Reworking a Minibinder Against the RNA Polymerase Subunit Sigma-24

The target is RNA polymerase subunit sigma-24 from Acidobacteriota, and the sequence shown may be one domain of it.

Target sequence: MSTAETLFIAHQPAVLRYLTRVVGQADTARDLTQEVFLRVSRSSIPAAGVGELRGWIFRIARNLALNHLRDAAARPATVALTDVAVQAAGQEIGVSVQQALDSLESLDRDIFVFRETAGLSYAEIASACELTVDAVRSRLHRARVQLRDVLSAEVAQQRAAGVRLTRGEP

Starting binder sequence: MIDEEIEEYFKEYPKGLSKENLKYLDELYENGLSSVEIYFILKKRFKSVRKMSLDEFFEIYDAFLDFKRKQ

Predicted structure:
Amino acid sequence: MSTAETLFIAHQPAVLRYLTRVVGQADTARDLTQEVFLRVSRSSIPAAGVGELRGWIFRIARNLALNHLRDAAARPATVALTDVAVQAAGQEIGVSVQQALDSLESLDRDIFVFRETAGLSYAEIASACELTVDAVRSRLHRARVQLRDVLSAEVAQQRAAGVRLTRGEP
Amino acid sequence: MIDEEIEEYFKEYPKGLSKENLKYLDELYENGLSSVEIYFILKKRFKSVRKMSLDEFFEIYDAFLDFKRKQ
């Protein structure tokens, strides 16, 4: 098995999860994922440790996502989640989380999605974003606080509307 | 997947999520959900999670992510 094929098998699922969350369109996310691994296959693969290699792959993914979002001018209105995720989350929470992610600065959003959805370590995110680990930790904390605040407001509004019985109805 | 390994990893964690909670968390994670979405889903489904704060959940979730990276 080639080195590029090994990297694809190991990292493609996490790259696809990141790109799906950030660009919001399943076909676009799959196309960008393919482009990431085409670039990996055509590059001199760094001889560095495994964490630095994963950071490098996600730096490519982030650059492709940023270019796409800049060129498209459009924002997705809803997250392209699997049927399992949509049924489990309920549509309102998924929309609220995506809207909150879209309101973050792109760096903070990418750090959050790298950690929370793609499962990167703080060191891998630091490599992908060219930041210190301390900066990554600080920005992630800020993103988590913003999402908590948005979702707390959404839950309060749904409770006031009386639509969701699952939120503490005895 | 990995039922025995994930249970061993979390046995010393003070919140003690059940094997069922962790398996469902893993399923939601694999389907692209973030920690916050997973938290609200778990609270809705499992009584043992309903009293857990989001800050407590972030600690558990960070441990879960570190476990997944070792796979």

Every structure and every outcome below is computed: each effect is read from how a structure prediction model scores the interface, and no experiment has confirmed any of it.

Round 1 makes two changes to the starting design, our first parent sequence: Y29V in helix 2 and E37L in helix 3. Probably, the pair leaves the binder binding the target less tightly, a plain predicted loss, so neither is kept. In the parent, Tyr29 packs against the target's Arg17 and hydrogen-bonds to it, while Glu37 forms a salt bridge with the target's Arg21 and packs on Val97. Val29 has no steady contact, and Leu37 keeps only Val97. The likely reason is that leucine has no charge to offer an arginine, though the whole pose also shifts and the two changes cannot be separated.

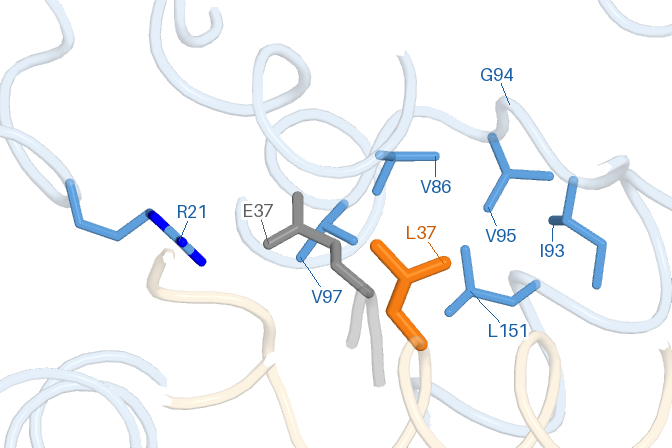
The E37L change, with the old side chain in gray, the new one in orange and target residues, including Arg21 and Val97, in blue. Throughout, dashed lines are the polar contacts of just the one model drawn; the text counts only contacts that most of the models share.

Round 2 returns to the starting design and changes two neighbours in helix 5, L65W and D66F. In terms of binding the target, the pair presumably makes the binder far inferior to the parent sequence, by the model's prediction, and it is dropped. In the parent, Leu65 packs on the target's Arg115 and Asp66 forms a salt bridge with that same arginine. With both replaced, the model cannot place the binder reliably, so there are no new contacts to interpret. Losing a negative charge opposite an arginine may contribute, but this round cannot show which change matters more.

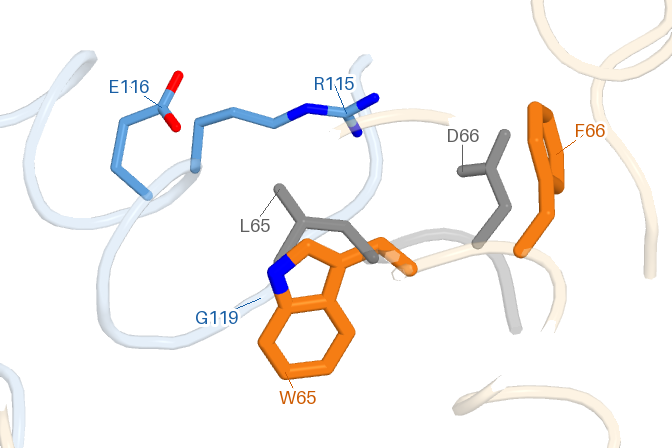
The L65W and D66F changes beside target residues Arg115, Glu116 and Gly119.

Round 3 tries N31F in helix 2 with F58I in helix 5. What this double variant does to predicted binding, relative to the parent sequence, is reduce it plainly, so the parent stays. Asn31 had packed on the target's Thr82 and hydrogen-bonded to it; Phe31 packs on Ala85 instead. Residue 58 lies on the target's Arg144 either way. Phenylalanine cannot replace asparagine's hydrogen bond, which may be part of the cost. The pose also shifts, however, and Glu30 loses its salt bridge with the target's Arg17.

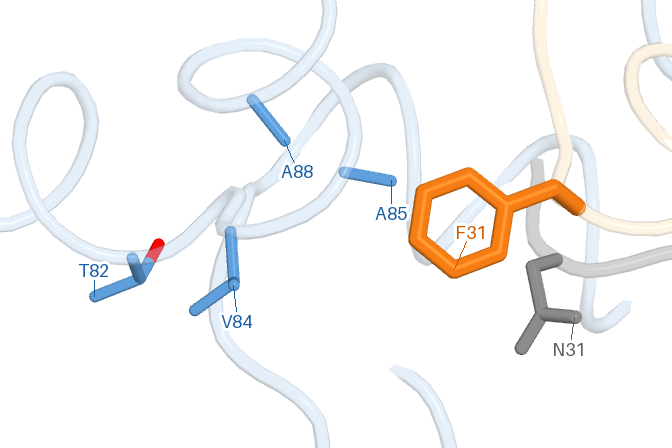
The N31F change near target residues Thr82, Val84, Ala85 and Ala88.

Round 4 pairs L28Y in helix 2 with S35V at the start of helix 3. Curator note: with both in place, the binder plausibly binds the target worse, a plain predicted drop, and the parent sequence is unchanged. Residue 28 only grazes the target's Ala88 before and after. Ser35 had hydrogen-bonded to the target's Glu116; Val35 packs on Glu116 and Phe112 without that bond. A nonpolar side chain is probably a poor partner for a charged glutamate. Asn31 also loses its contacts with Thr82, so the blame may be shared.

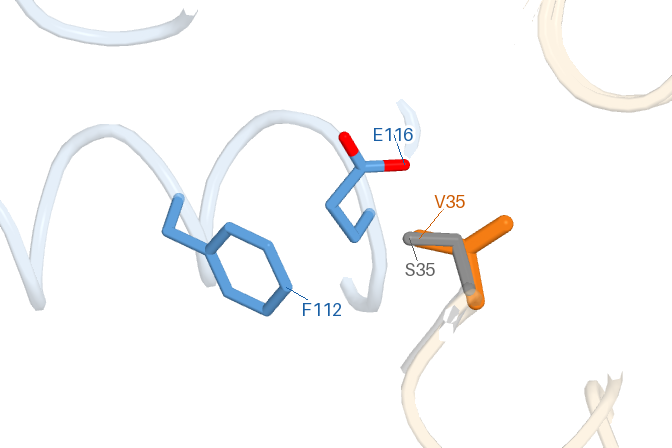
The S35V change beside target residues Phe112 and Glu116.

Round 5 makes a single change, S34N, in the loop before helix 3. S34N is likely an improvement, a plain one by prediction, and it is carried forward into the new parent sequence. Both serine and asparagine pack on the target's Phe112, so the direct contact hardly explains the gain. The differences appear next door: Ser35 adds a hydrogen bond from its backbone to the target's Glu116, Val36 packs on Leu147 and Phe40 packs on Ile93. The benefit may therefore come through better-seated neighbours.

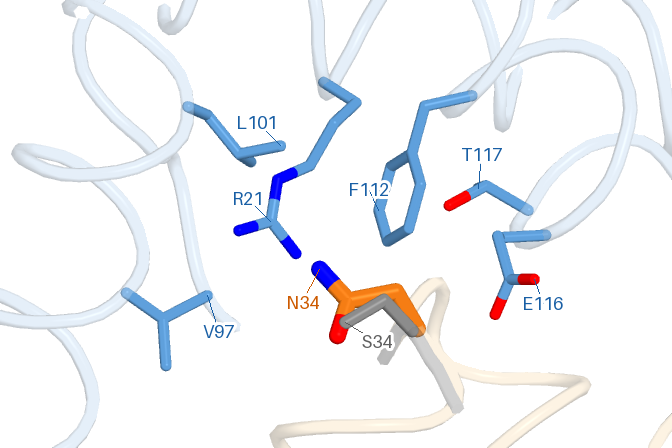
The S34N change, with target residues including Phe112, Glu116 and Val97.

Round 6 removes two hydroxyls from that parent: Y29F in helix 2 and Y61F in helix 5. The pair within the binding region of the binder favors predicted binding to the target, again by a plain margin, and both changes are carried forward. Tyr29 gives up its hydrogen bond to the target's Arg17, and Tyr61 gives up one to the backbone of Glu116, yet both phenylalanines still pack on those same residues. The inference is that the aromatic rings matter more here than the hydroxyls. How the gain divides between the two positions is unknown.

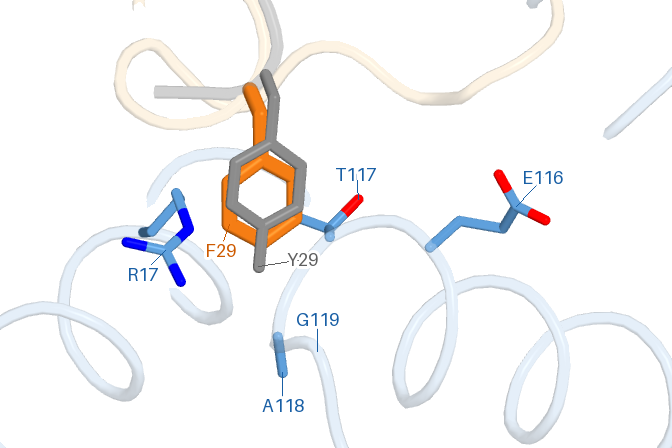
The Y29F change near target residues Arg17, Glu116, Thr117, Ala118 and Gly119.

Round 7 changes one residue near the end of helix 5, R69Q. Probably, it leaves the binder binding the target just as tightly, so the model predicts no real difference and the parent sequence stands. Arg69 forms a salt bridge with the target's Glu124 and packs on Ser121, but it also sits close to the target's Arg54, which carries the same charge. Gln69 keeps a hydrogen bond to Glu124. Losing the salt bridge and losing the repulsion may roughly cancel.

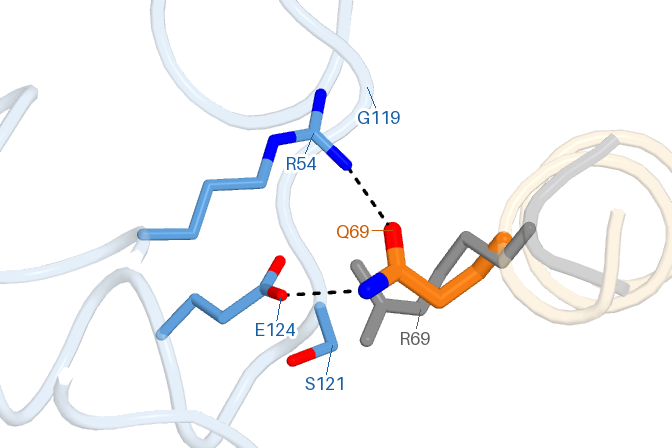
The R69Q change with target residues Arg54, Gly119, Ser121 and Glu124.

Round 8 combines L28M in helix 2 with E37N in helix 3. In terms of binding the target, the pair presumably makes the binder inferior to the parent sequence, a plain predicted loss, and it is set aside. Residue 28 had little contact to lose. Glu37, by contrast, gives up both its salt bridge with the target's Arg21 and most of its packing on Val97. Asparagine is polar but uncharged, and shorter, which plausibly explains much of the cost, although Ile41 also loses its packing on Ala88.

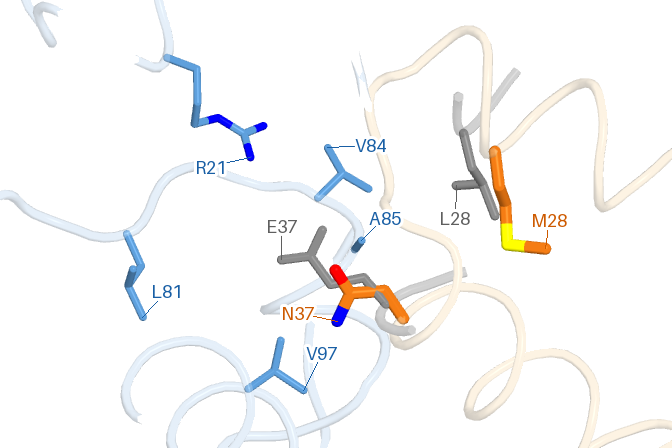
The E37N and L28M changes with target residues Arg21, Leu81, Val84, Ala85 and Val97.

Round 9 tests L28H together with S35P. What this variant does to predicted binding, relative to the parent sequence, is reduce it plainly, and the parent is kept. His28 touches the target as marginally as Leu28 did. Ser35 had hydrogen-bonded to the target's Glu116 through both side chain and backbone; Pro35 only packs on it. Proline's side chain has no polar group to replace the hydroxyl, a likely part of the loss. New packing by Val36 and Phe58 does not make up for it.

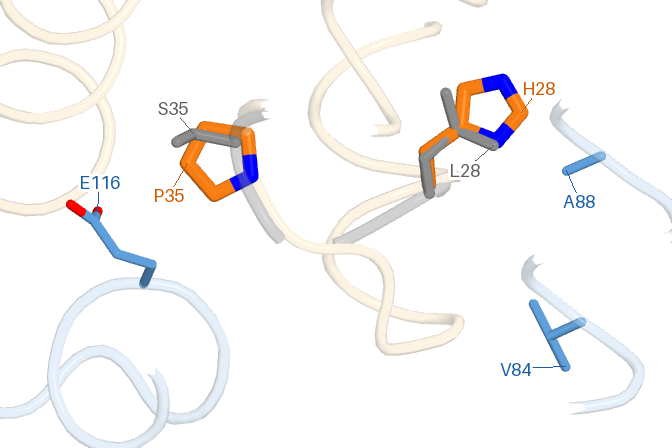
The S35P and L28H changes with target residues Val84, Ala88 and Glu116.

Round 10 joins L28Y to F58A in helix 5. Curator note: with these two in place, the binder plausibly binds the target worse, by a plain predicted margin, and nothing is carried forward. Tyr28 makes no steady contact. Ala58 still rests on the target's Arg144, as Phe58 did, but alanine is much smaller and probably covers less of it. The companion change and a lost contact between Ile41 and Ala88 keep that reading tentative.

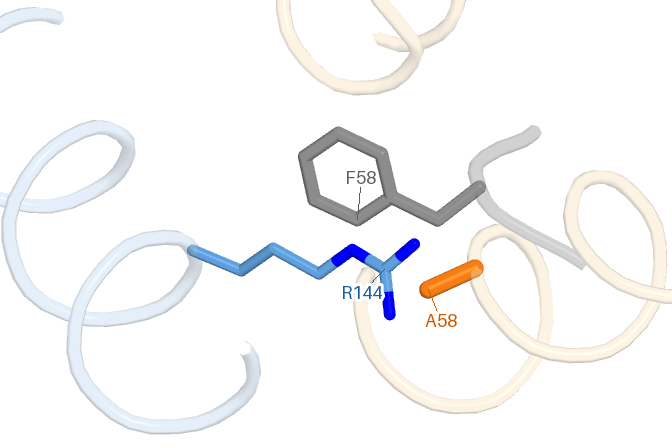
The F58A change beside target residue Arg144.

Round 11 puts the tyrosine back with F29Y and adds I41K in helix 3. The pair is likely a setback, a plain one by prediction, so Phe29 and Ile41 stay. Tyr29 now only skims the target around Arg17 and Glu116 to Gly119. Ile41 had packed on the target's Ala88 and Ala89, while Lys41 makes no steady contact. A charged side chain is a likely mismatch for two small nonpolar residues, but the round does not isolate it.

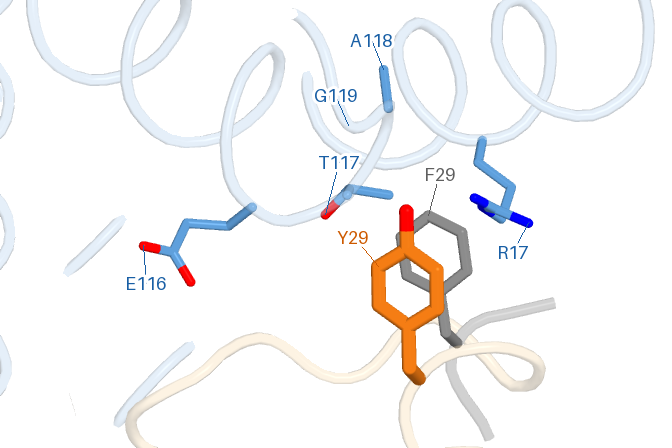
The F29Y change with target residues Arg17, Glu116, Thr117, Ala118 and Gly119.

Round 12 makes L65W alone. L65W within the binding region of the binder strongly disfavors predicted binding to the target, and the parent sequence stays. This time the pose is readable, and the contacts do not explain the result: Trp65 packs on the target's Arg115, as Leu65 did, and also on Ala118 and Gly119. Ser35 does lose its backbone hydrogen bond to Glu116. Tryptophan's bulk may strain the fit, but that is only a guess. Touching more of the target is not the same as binding it better.

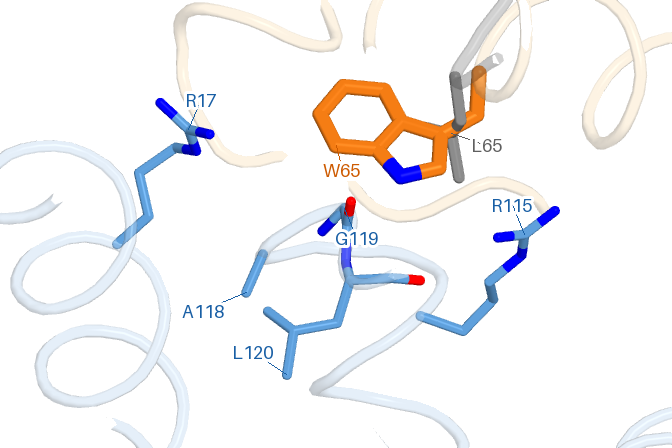
The L65W change near target residues Arg17, Arg115, Ala118, Gly119 and Leu120.

Round 13 makes another single change in helix 5, L54M. Probably, it leaves the binder binding the target about as tightly as before, by prediction, so the parent is not replaced. Leucine and methionine both pack on the target's Arg148. They are nonpolar and similar in size, which likely makes them interchangeable here.

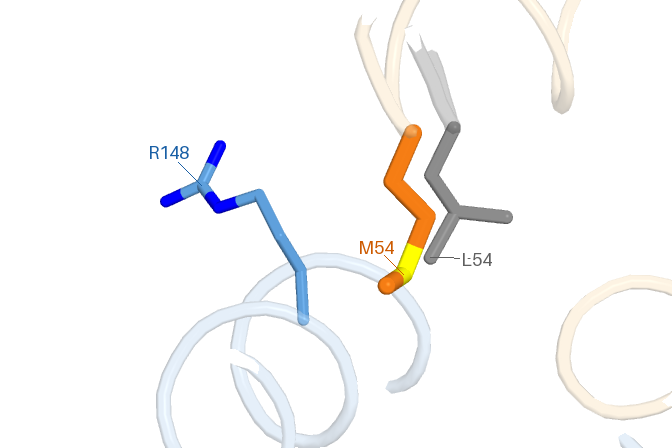
The L54M change beside target residue Arg148.

Round 14 pairs I41F with R69A. In terms of binding the target, the two presumably make the binder on par with the parent sequence in the model's prediction, and neither is adopted. Phe41 still packs on the target's Ala88 but not on Ala89. Ala69 keeps its packing on Ser121 and loses the salt bridge with Glu124, along with the nearby like charge of Arg54. As nonpolar residues, phenylalanine and isoleucine may both suit the alanine patch, though two opposing effects could also be hidden in the total.

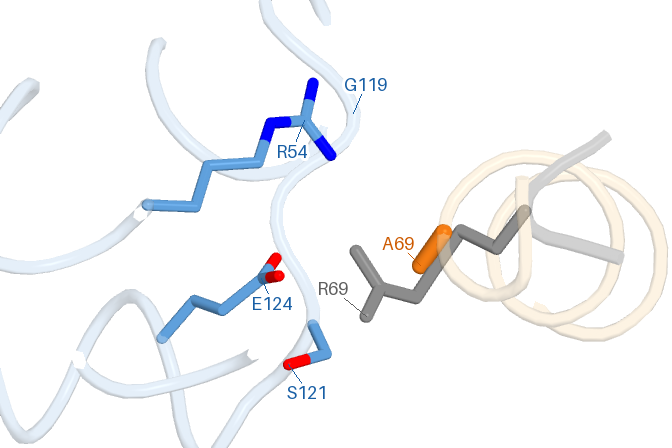
The R69A change with target residues Arg54, Gly119, Ser121 and Glu124.

Round 15 brings back R69Q, now with I2T in the loop near the binder's start. What this variant does to predicted binding, relative to the parent sequence, is improve it plainly, and both changes are carried forward. Gln69 packs on the target's Ser121 and hydrogen-bonds to Glu124 and to the backbone of Gly119. Residue 2 has no steady contact with the target, before or after. Since R69Q alone made no real difference to this same parent, I2T or the combination may matter, but the contacts do not show how.

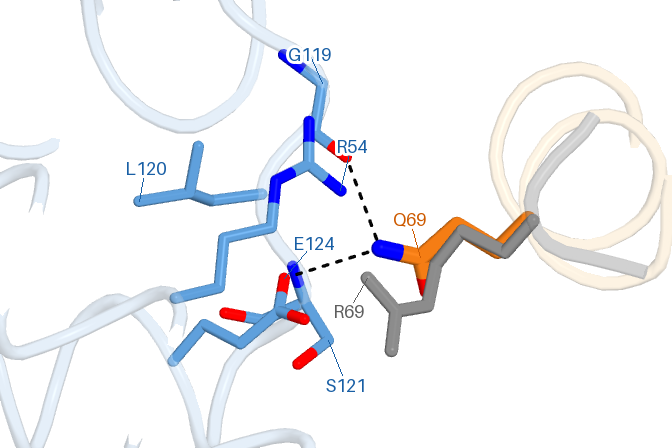
The R69Q change with target residues Arg54, Gly119, Leu120, Ser121 and Glu124.

The best design overall is this last one, which carries S34N, Y29F, Y61F, I2T and R69Q and is predicted to bind far better than the starting design.

Final binder sequence: MTDEEIEEYFKEYPKGLSKENLKYLDELFENGLNSVEIYFILKKRFKSVRKMSLDEFFEIFDAFLDFKQKQ

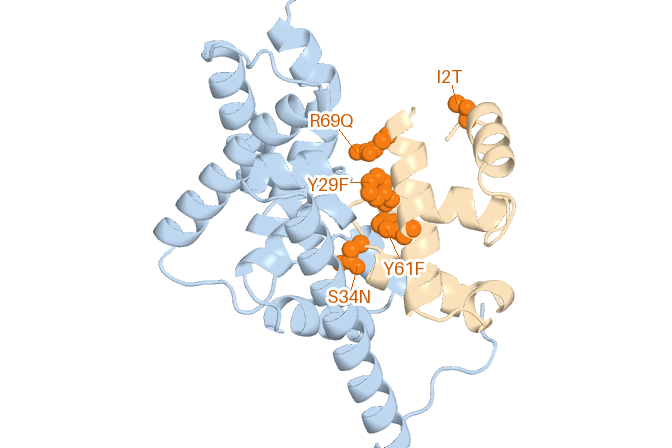
The whole final complex, with the target in pale blue, the binder in pale orange and the side chains that differ from the start as orange spheres.

What does this target want from a binder? The predictions favor acidic side chains facing its arginines: Glu30 to Arg17, Glu37 to Arg21, Asp55 to Arg148, and Asp62 and Asp66 to Arg115. Of these, only 37 and 66 were changed, always with a partner; both replacements at 37 lost ground. Aromatic rings suit positions 29 and 61, where phenylalanine serves without the hydroxyl, and probably 58, where smaller isoleucine and alanine each came with a loss. Position 41 appears to want a nonpolar side chain against Ala88 and Ala89, and position 54 accepts leucine or methionine. Serine at 35 looks worth keeping for Glu116, and asparagine at 34 is the clearest single gain. Position 69 is tolerant. The firmest warning is against tryptophan at 65, which is predicted to be costly even alone. Avoid, more tentatively, a lysine at 41 or an uncharged residue at 37, and leave Leu28 alone: every variant that changed it did worse, though never by itself.